The starting design is a 66-residue helical minibinder that lays its first two helices and an acidic N-terminal loop against the target, a bacterial N-acetyltransferase domain-containing protein.

Target sequence: MKHSQFRASGVRLSVVSPDSPAAQYCLERYFEELAARFESGYDPALGISATPAELTPPQGYFVVATLDEEPIGCGALKCHAAHGEIKRMWVAKSARGLGLGARILLHLEDLARQRRLPLLRLETNKALTEAQALYRRHGFREVPAFNDEPYAQHWFEKALA

Starting design: DEDYDDDDDFLDFFDELYDEVMAGGVTPEETDEAIYWAELLIRYFEEQGDPERLARARAALEFLLQ

Co-folded model of the target and the binder:
């Protein structure tokens, strides 16, 4: 029994400052992957941005997943008046197979529910097909564009009960 | 890269949580985390309409709260 394969006990999700070393490590990897995977590349100055203040309580939350204190994934929630906006979803390649994308997403949904937000929104690039599949499995539905994000081709919403 | 998981990886996480809980293998230090995830998984499986996994998630929570 002491040798259980309960991997969740080794992974911790924490709300951290977006300026913290762990958050910056994750953001660097996130933007590197966008730049590598987007057909046009990625210039952060061209996209709809979020400031560190917008991703800090009470305006938002930045979540990092760690294993043995190593950052292995992240996601963020930006809180608007009537919806939450999910941003910055990333999982390290070395940590695949742990269900981290879903675990981070559910944690962000719980934070949004604690804030009594009735709706979650996000947009994503067509190259990120795995993220699109994750959102659909978690009850997001694709909707018409609700912003002018130049890097997005897919927009999603989920009503929160 | 947004290749987080497939559905099987997340369901494997649930299966591992359930097995460890029901075997009595969750340590005192792990109990709050296990309760947190059991509660979130109950909501998730309600939303998914998965009655078999929902029942297991509820059983795990009940076990942890005794």
């Amino acid at each position: 029994m002491k040798h259980s394969q309960f991997r969740a006990s080794g992974v911790r999700l924490s709300v951290v400052s977006p300026d913290s070393p762990a958050a910056q490590y994750c953001l660097e990897r996130y933007f590197e992957e966008l730049a590598a995977r987007f057909e046009s590349g990625y210039d952060p100055a061209l996209g709809i941005s979020a400031t560190p203040a917008e991703l800090t309580p009470p305006q938002g939350y930045f979540v990092v997943a760690t294993l043995d204190e190593e950052p292995i994934g992240c996601g963020a929630l930006k809180c608007h008046a009537a919806h939450g906006e999910i941003k910055r979803m990333w999982v390290a390649k070395s940590a695949r197979g742990l269900g981290l994308g879903a675990r981070i997403l559910l944690h962000l949904e719980d934070l949004a529910r604690q804030r009594r937000l009735p709706l979650l929104r996000l947009e994503t690039n067509k190259a990120l097909t795995e993220a699109q599949a994750l959102y659909r499995r978690h009850g997001f539905r694709e909707v018409p564009a609700f912003n002018d994000e130049p890097y997005a081709q897919h927009w999603f919403e989920k009503a929160l009960a | 890269d947004e290749d987080y998981d497939d559905d099987d990886d997340f369901l494997d996480f649930f299966d591992e949580l359930y097995d460890e809980v029901m075997a009595g293998g969750v340590t005192p230090e792990e109990t709050d985390e296990a309760i947190y995830w059991a509660e979130l998984l109950i909501r998730y499986f309600e939303e998914q309409g998965d009655p078999e996994r929902l029942a297991r998630a509820r059983a795990a929570l009940e076990f942890l709260l005794q």

The binder's F10, F13, W37 and Y44 gather around the target helix bearing R103 and L106. Further along, binder Y36 hydrogen-bonds to target H107, and binder E47 forms salt bridges with target R113 and K158. Binder D9 and L17 rest against target loops, at G97 and F6 respectively.

All structures and binding changes here are computational predictions, not observations. Each step mutates the parent, meaning the best binder so far.

Does the variant with D3E, D7Y and F63R gain or lose affinity relative to the parent?

Prediction: It gains affinity and becomes the parent. In helix 1, D7 touches target R137, while the larger Y7 ring also reaches H138. Neither E3 nor R63 holds onto the target. The binder resettles, with D5 gaining a salt bridge to target R137 and D6 a hydrogen bond to the target's L100 backbone. Y7 is a plausible contributor, but the mutations share the credit.

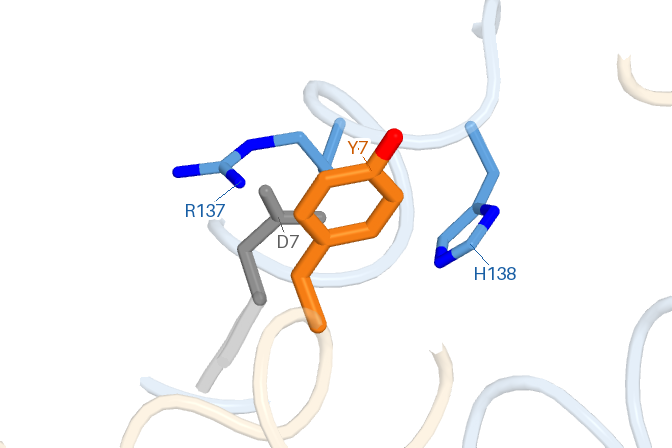
D7Y beside target R137 and H138, with the old side chain gray, the new one orange and target residues blue. In every panel, a dashed line is a polar contact in that particular model; only those that persist from model to model count as bonds in the text.

True or false: the variant with F13M and E20V would outperform the parent.

Prediction: False, it would underperform by far. Both sites lie in helix 1. Methionine still meets target R103, but lacks the flat face that phenylalanine offers an arginine. The short V20 loses the contact E20 makes with target F6.

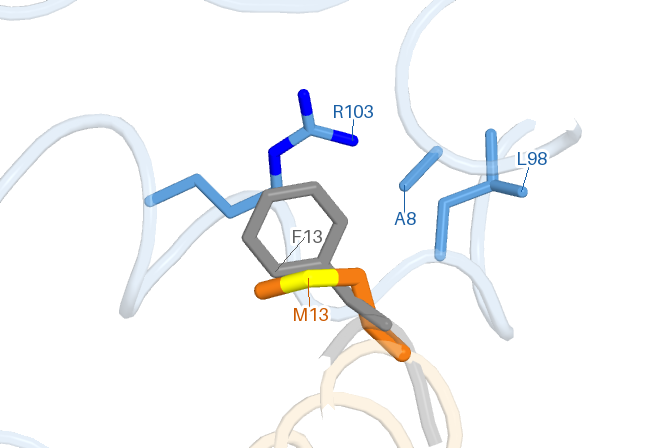
F13M with target A8, L98 and R103.

Suppose we introduce D9S and E47K. What happens to binding?

Prediction: Binding decreases sharply, and no reliable bound arrangement emerges. In the parent, D9 hydrogen-bonds to the target's G97 backbone, which serine may be too short to reach. In helix 2, K47 would put a positive charge where glutamate pairs with target R113 and K158.

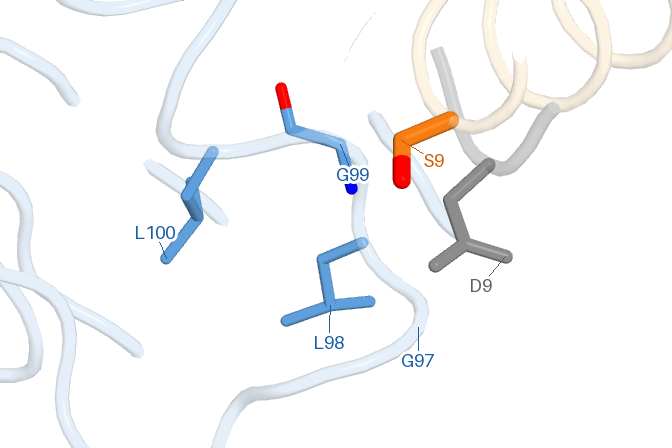
D9S laid onto the parent's pose, with target G97, L98, G99 and L100.

How do F13Q and Y36Q affect recognition of the target?

Prediction: Recognition suffers. Q13 leaves target R103 for A8 and L98, and binder F10 loses R103 too. In helix 2, Q36 gives up the tyrosine's hydrogen bond to target H107 and its contact with D110. Flexible amides seem to be poor substitutes for this pair of rings.

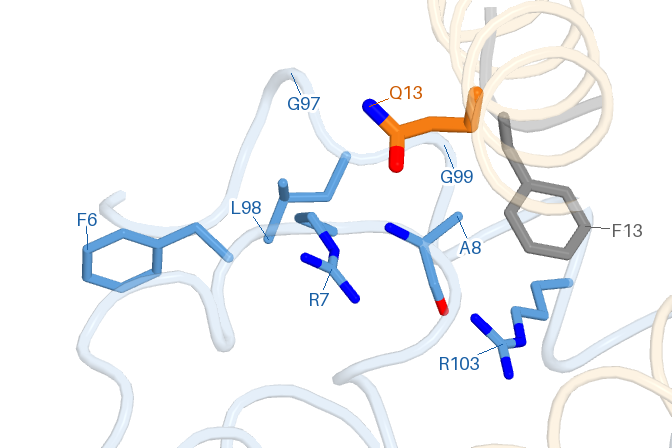
F13Q with target F6, A8, L98 and R103.

Is the effect of E20Y and Q48M on affinity enhancing, neutral or detrimental?

Prediction: Enhancing, so both carry forward. Y20 keeps the contact with target F6, and an aromatic ring may suit that partner better than a carboxylate does. In helix 2, M48 loses the glutamine's hydrogen bond to the target's R137 backbone and only grazes R137, H138 and G139, so its contacts show no obvious benefit.

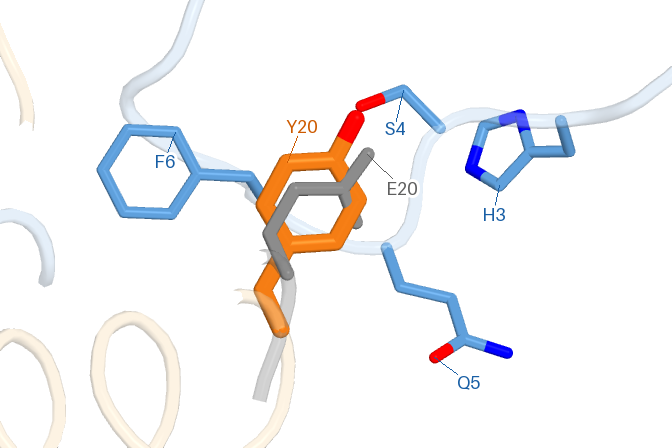
E20Y with target H3, S4, Q5 and F6.

With D9E and Y20E, is affinity gained or lost?

Prediction: Affinity is lost. The longer E9 touches target G97 and L98 but misses the backbone hydrogen bond, and E20 again sets an acid against target F6. Nearby, binder D1 loses its salt bridge to target K93, and binder D6 its hydrogen bonds to the G101 and A102 backbone. A new salt bridge from binder E30 to target R7 does not compensate.

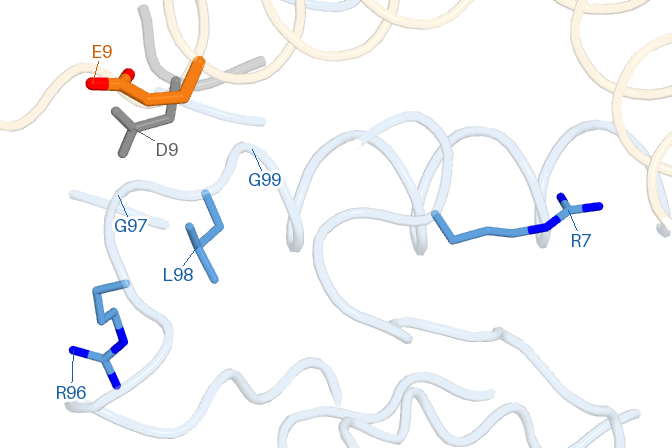
D9E with target R96, G97, L98 and G99.

True or false: M48N with R63F would bind better than the parent.

Prediction: False, it would bind less well. The shorter N48 brushes only target R137, while position 63, in helix 3, stays off the target with either side chain. These small contact changes do not explain the loss.

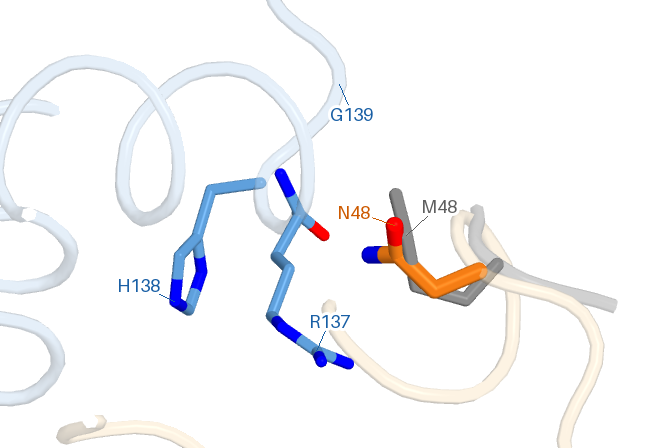
M48N with target R137, H138 and G139.

What happens to binding with D1N and D6N?

Prediction: Binding decreases. The parent's D1 pairs with target K93 and R96, and its D6 hydrogen-bonds to the backbone of target G101 and A102. Both asparagines disengage, and binder D5 loses target R137. Asparagine is nearly the same shape as aspartate, so charge probably matters: carboxylates suit both basic side chains and the exposed backbone NH groups at the start of a helix.

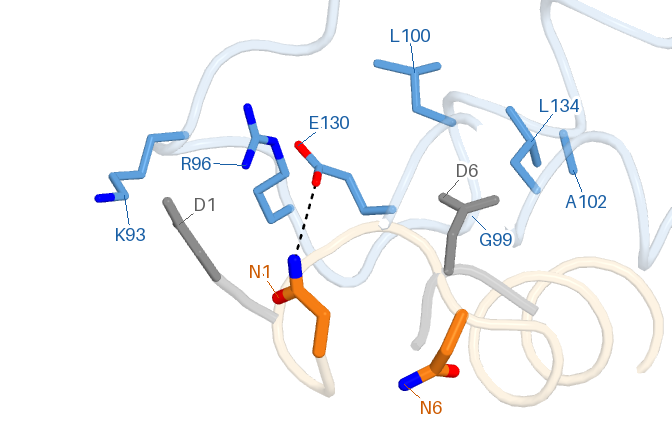
D6N and D1N with target K93, R96, G99, L100 and A102.

What do D9A, F13L and E16D do to recognition?

Prediction: Recognition suffers badly. A9 touches target L98 but has no side-chain group to hydrogen-bond with G97. L13 merely skims the target where phenylalanine meets F6, A8 and R103. D16 trades a salt bridge with target R7 for contact with Q5. The binder moves, and its N-terminal region loses some of its hold.

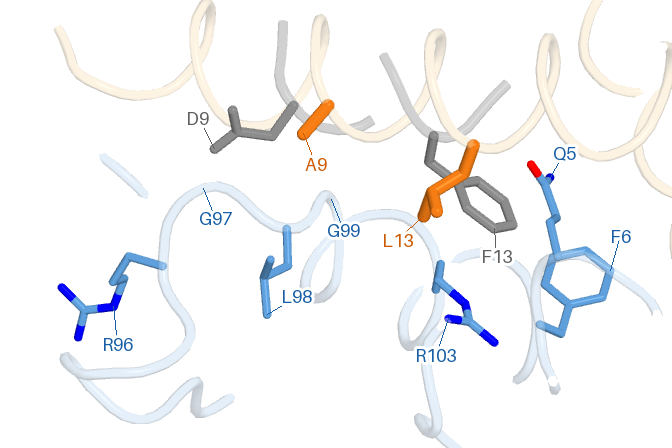
F13L and D9A with target F6, G97, L98 and R103.

How would you classify D5S with E16Q: enhancing, neutral or detrimental?

Prediction: Neutral, and the parent stays. S5, in the loop, gives up the salt bridge to target R137, and Q16, in helix 1, the one to target R7. Such pairs may be worth little when water competes for the charges.

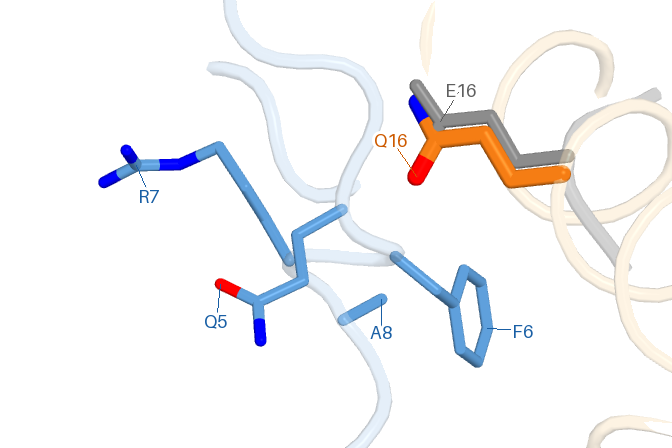
E16Q with target Q5, F6, R7 and A8.

Does the variant with Y4S and E16D gain or lose affinity?

Prediction: Neither, to any clear extent, so the parent is kept. S4 only brushes target R96, against which the tyrosine rests, and D16 falls away from target R7. Binder D1 also lets go of target K93. Since E16D is tolerated here, its earlier appearance with D9A and F13L probably owes its loss to those two.

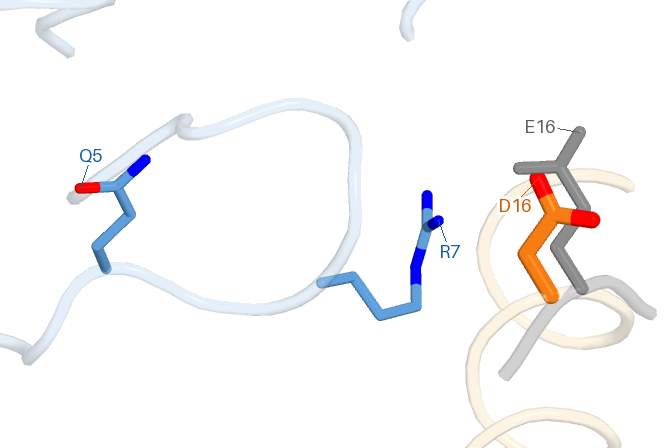
E16D with target Q5 and R7.

True or false: F13M with Y44N would outperform the parent.

Prediction: False, it would fall far behind. M13 touches target L98 in place of F6, A8 and R103. In helix 2, N44 keeps target L106 but loses the tyrosine's contact and hydrogen bond with H138, which binder F10 also leaves. A polar amide may be a poor neighbor for leucine, though F13M is common to both poor variants that contain methionine at 13 and may be enough by itself.

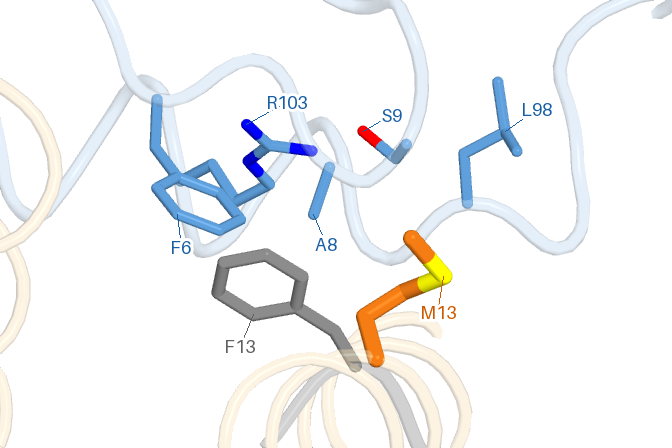
F13M with target F6, A8, L98 and R103.

Suppose we make E16S and Y44A. What happens to binding?

Prediction: Binding increases, and this variant becomes the parent. S16 drops the salt bridge to target R7. A44 keeps target L106 while giving up H138, and binder M48 now settles against that histidine. Removing the bulky ring may make room for this, although the contacts do not fully explain the gain, and E16S may share in it.

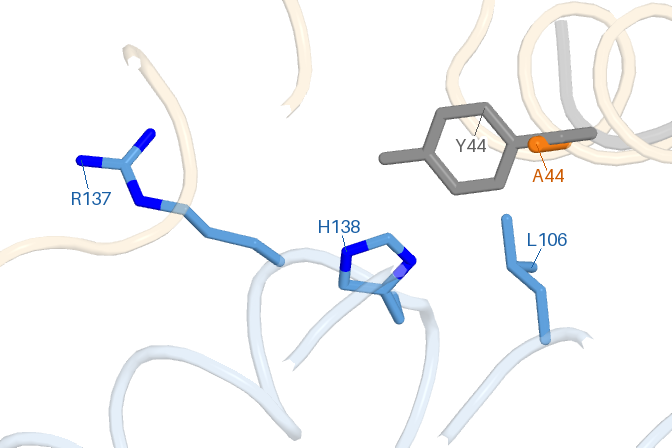
Y44A with target L106, R137 and H138.

How is recognition affected by D9L, L40P and A44L?

Prediction: Recognition suffers severely, with no dependable docking. L9 cannot make the aspartate's hydrogen bond to target G97. Proline is likely to distort helix 2 just where L40 meets target L106 and D110, and L44 adds bulk beside L106. Any of these could contribute.

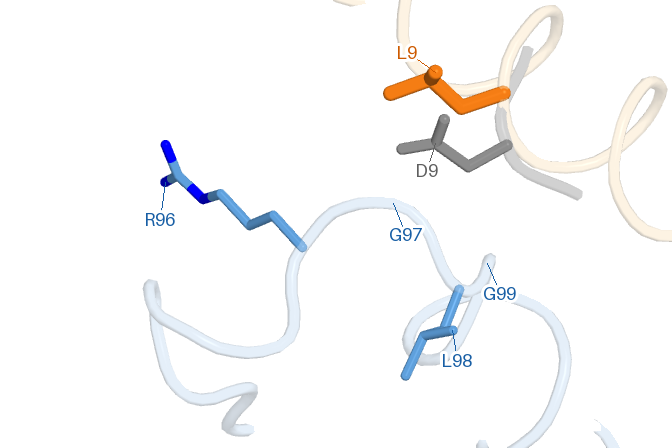
D9L laid onto the parent's pose, with target R96, G97, L98 and G99.

Are Y7L, Y20E and M48Q together enhancing, neutral or detrimental?

Prediction: Strongly detrimental, and the binder's placement becomes uncertain. In the parent, Y7 lies against target R137, Y20 covers target S4, Q5 and F6, and M48 meets target H138. Losing both rings and the nonpolar methionine probably strips away too much close-fitting surface.

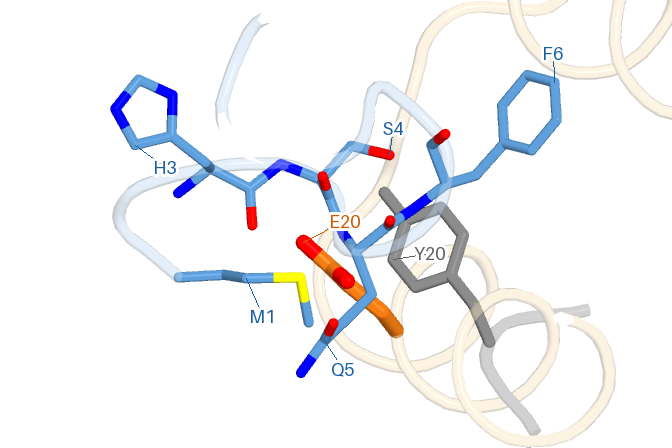
Y20E laid onto the parent's pose, with target H3, S4, Q5 and F6.

Is affinity gained or lost with E2Q and Y20K?

Prediction: It is lost. Binder E2 hydrogen-bonds through its backbone to target T129, which Q2 hardly reaches. K20 keeps target F6 but not S4 or Q5, suggesting that a slender chain covers this loop less well than a ring.

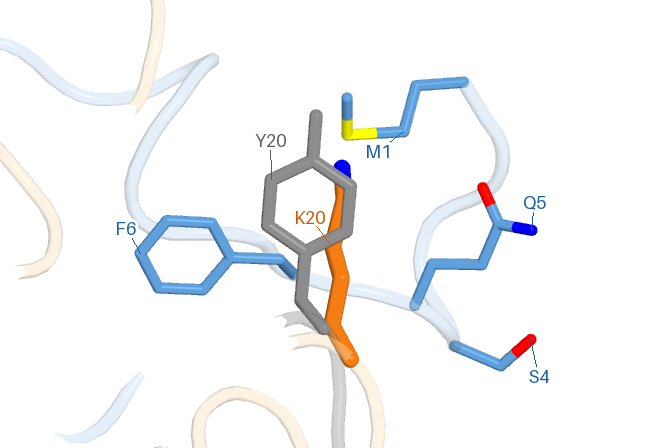
Y20K with target M1, S4, Q5 and F6.

True or false: D5Q with D9L would bind better than the parent.

Prediction: False, it would bind far worse, with no trustworthy complex. Q5 cannot form the salt bridge to target R137, and L9 cannot hydrogen-bond to target G97 through its side chain. Because D5S is tolerated earlier, D9L is the likelier cause.

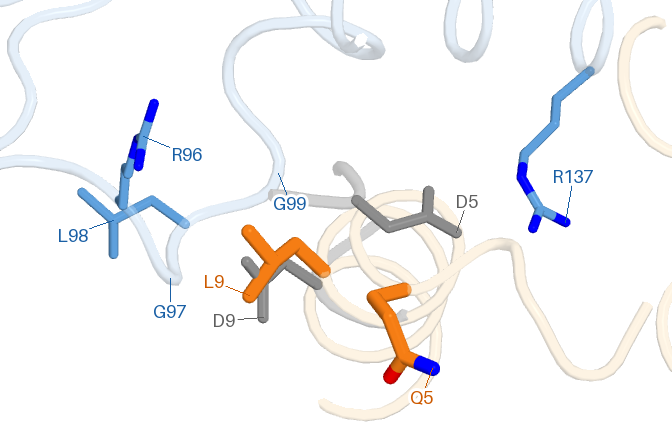
D5Q and D9L laid onto the parent's pose, with target R96, G97, L98 and R137.

What happens to binding if we introduce Y4D, F13Y and W37F?

Prediction: Binding decreases greatly. In helix 2, W37 spans target F6, L13, R103 and L106, whereas the smaller F37 retains only F6. Y13 still meets target R103. D4 leaves target R96 and G97 to pair with R137, and binder D1 loses its salt bridges. The shrunken footprint at 37 is a likely cause, though it is not tested alone.

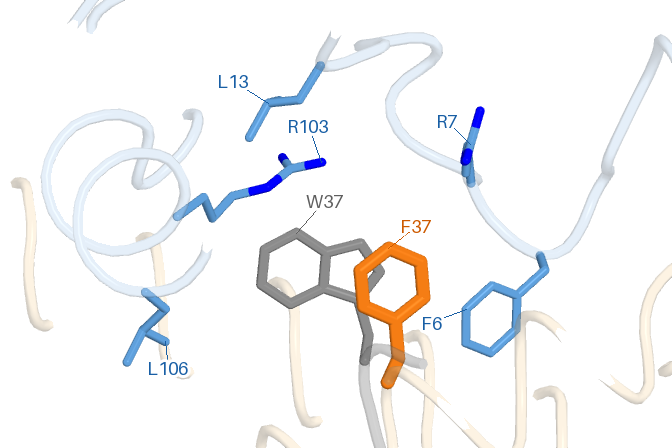
W37F with target F6, L13, R103 and L106.

What effect do E2P and R43K have on recognition?

Prediction: Recognition suffers greatly, and no binding mode stands out. Proline restricts the loop and lacks a backbone NH, so it could disrupt the hydrogen bond to target T129. In helix 2, R43 lies against target R113 despite their like charges, and lysine lacks the flat guanidinium group that lets arginines stack. Both explanations are tentative.

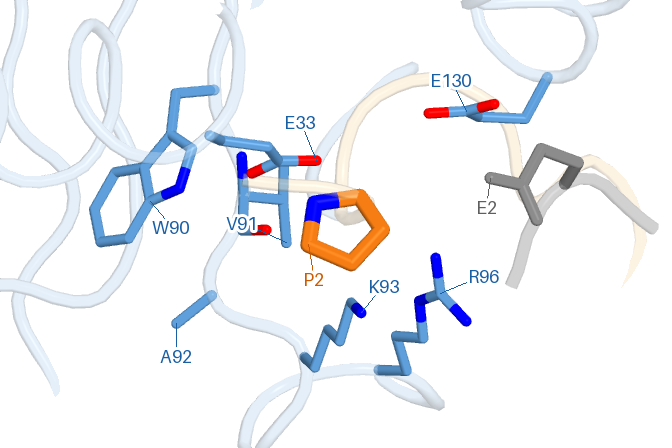
E2P laid onto the parent's pose, with target W90, K93, R96 and E130.

The best design overall carries D3E, D7Y, E16S, E20Y, Y44A, Q48M and F63R. It is predicted to bind far better than the start, with a confidently modelled interface.

Final design: DEEYDDYDDFLDFFDSLYDYVMAGGVTPEETDEAIYWAELLIRAFEEMGDPERLARARAALERLLQ

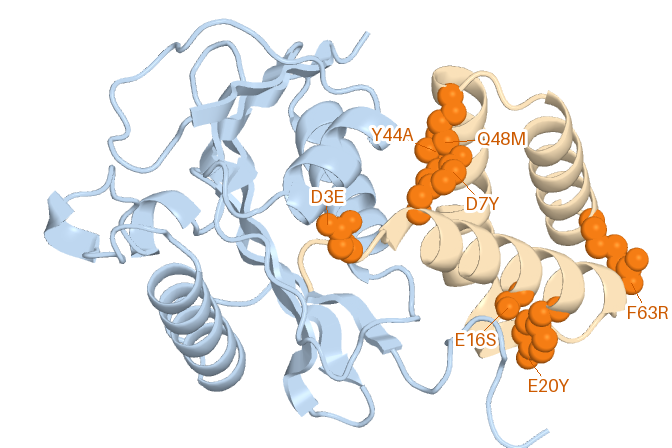
The final complex, with the target pale blue, the binder pale orange and side chains that differ from the start as orange spheres.

Against this target, the predictions favor an aromatic core of binder F10, F13 and W37 around target R103 and L106, flanked by Y36 and L40 near target H107 and D110. They favor tyrosines at the edges, at 7 against target R137 and at 20 against target F6, along with a small alanine at 44 and methionine at 48 beside target H138.

They also favor acids in particular places: D1 by target K93 and R96, D6 and D9 against the target backbone from G97 to A102, and E47 by target R113 and K158. The salt bridges from binder positions 5 and 16 appear dispensable. Every variant replacing D9 or F13 fares worse, so those are best left alone, and shrinking W37, reversing the charge at 47 or placing proline at 2 or 40 all look risky. Since mutations always come in groups, these preferences remain inferences.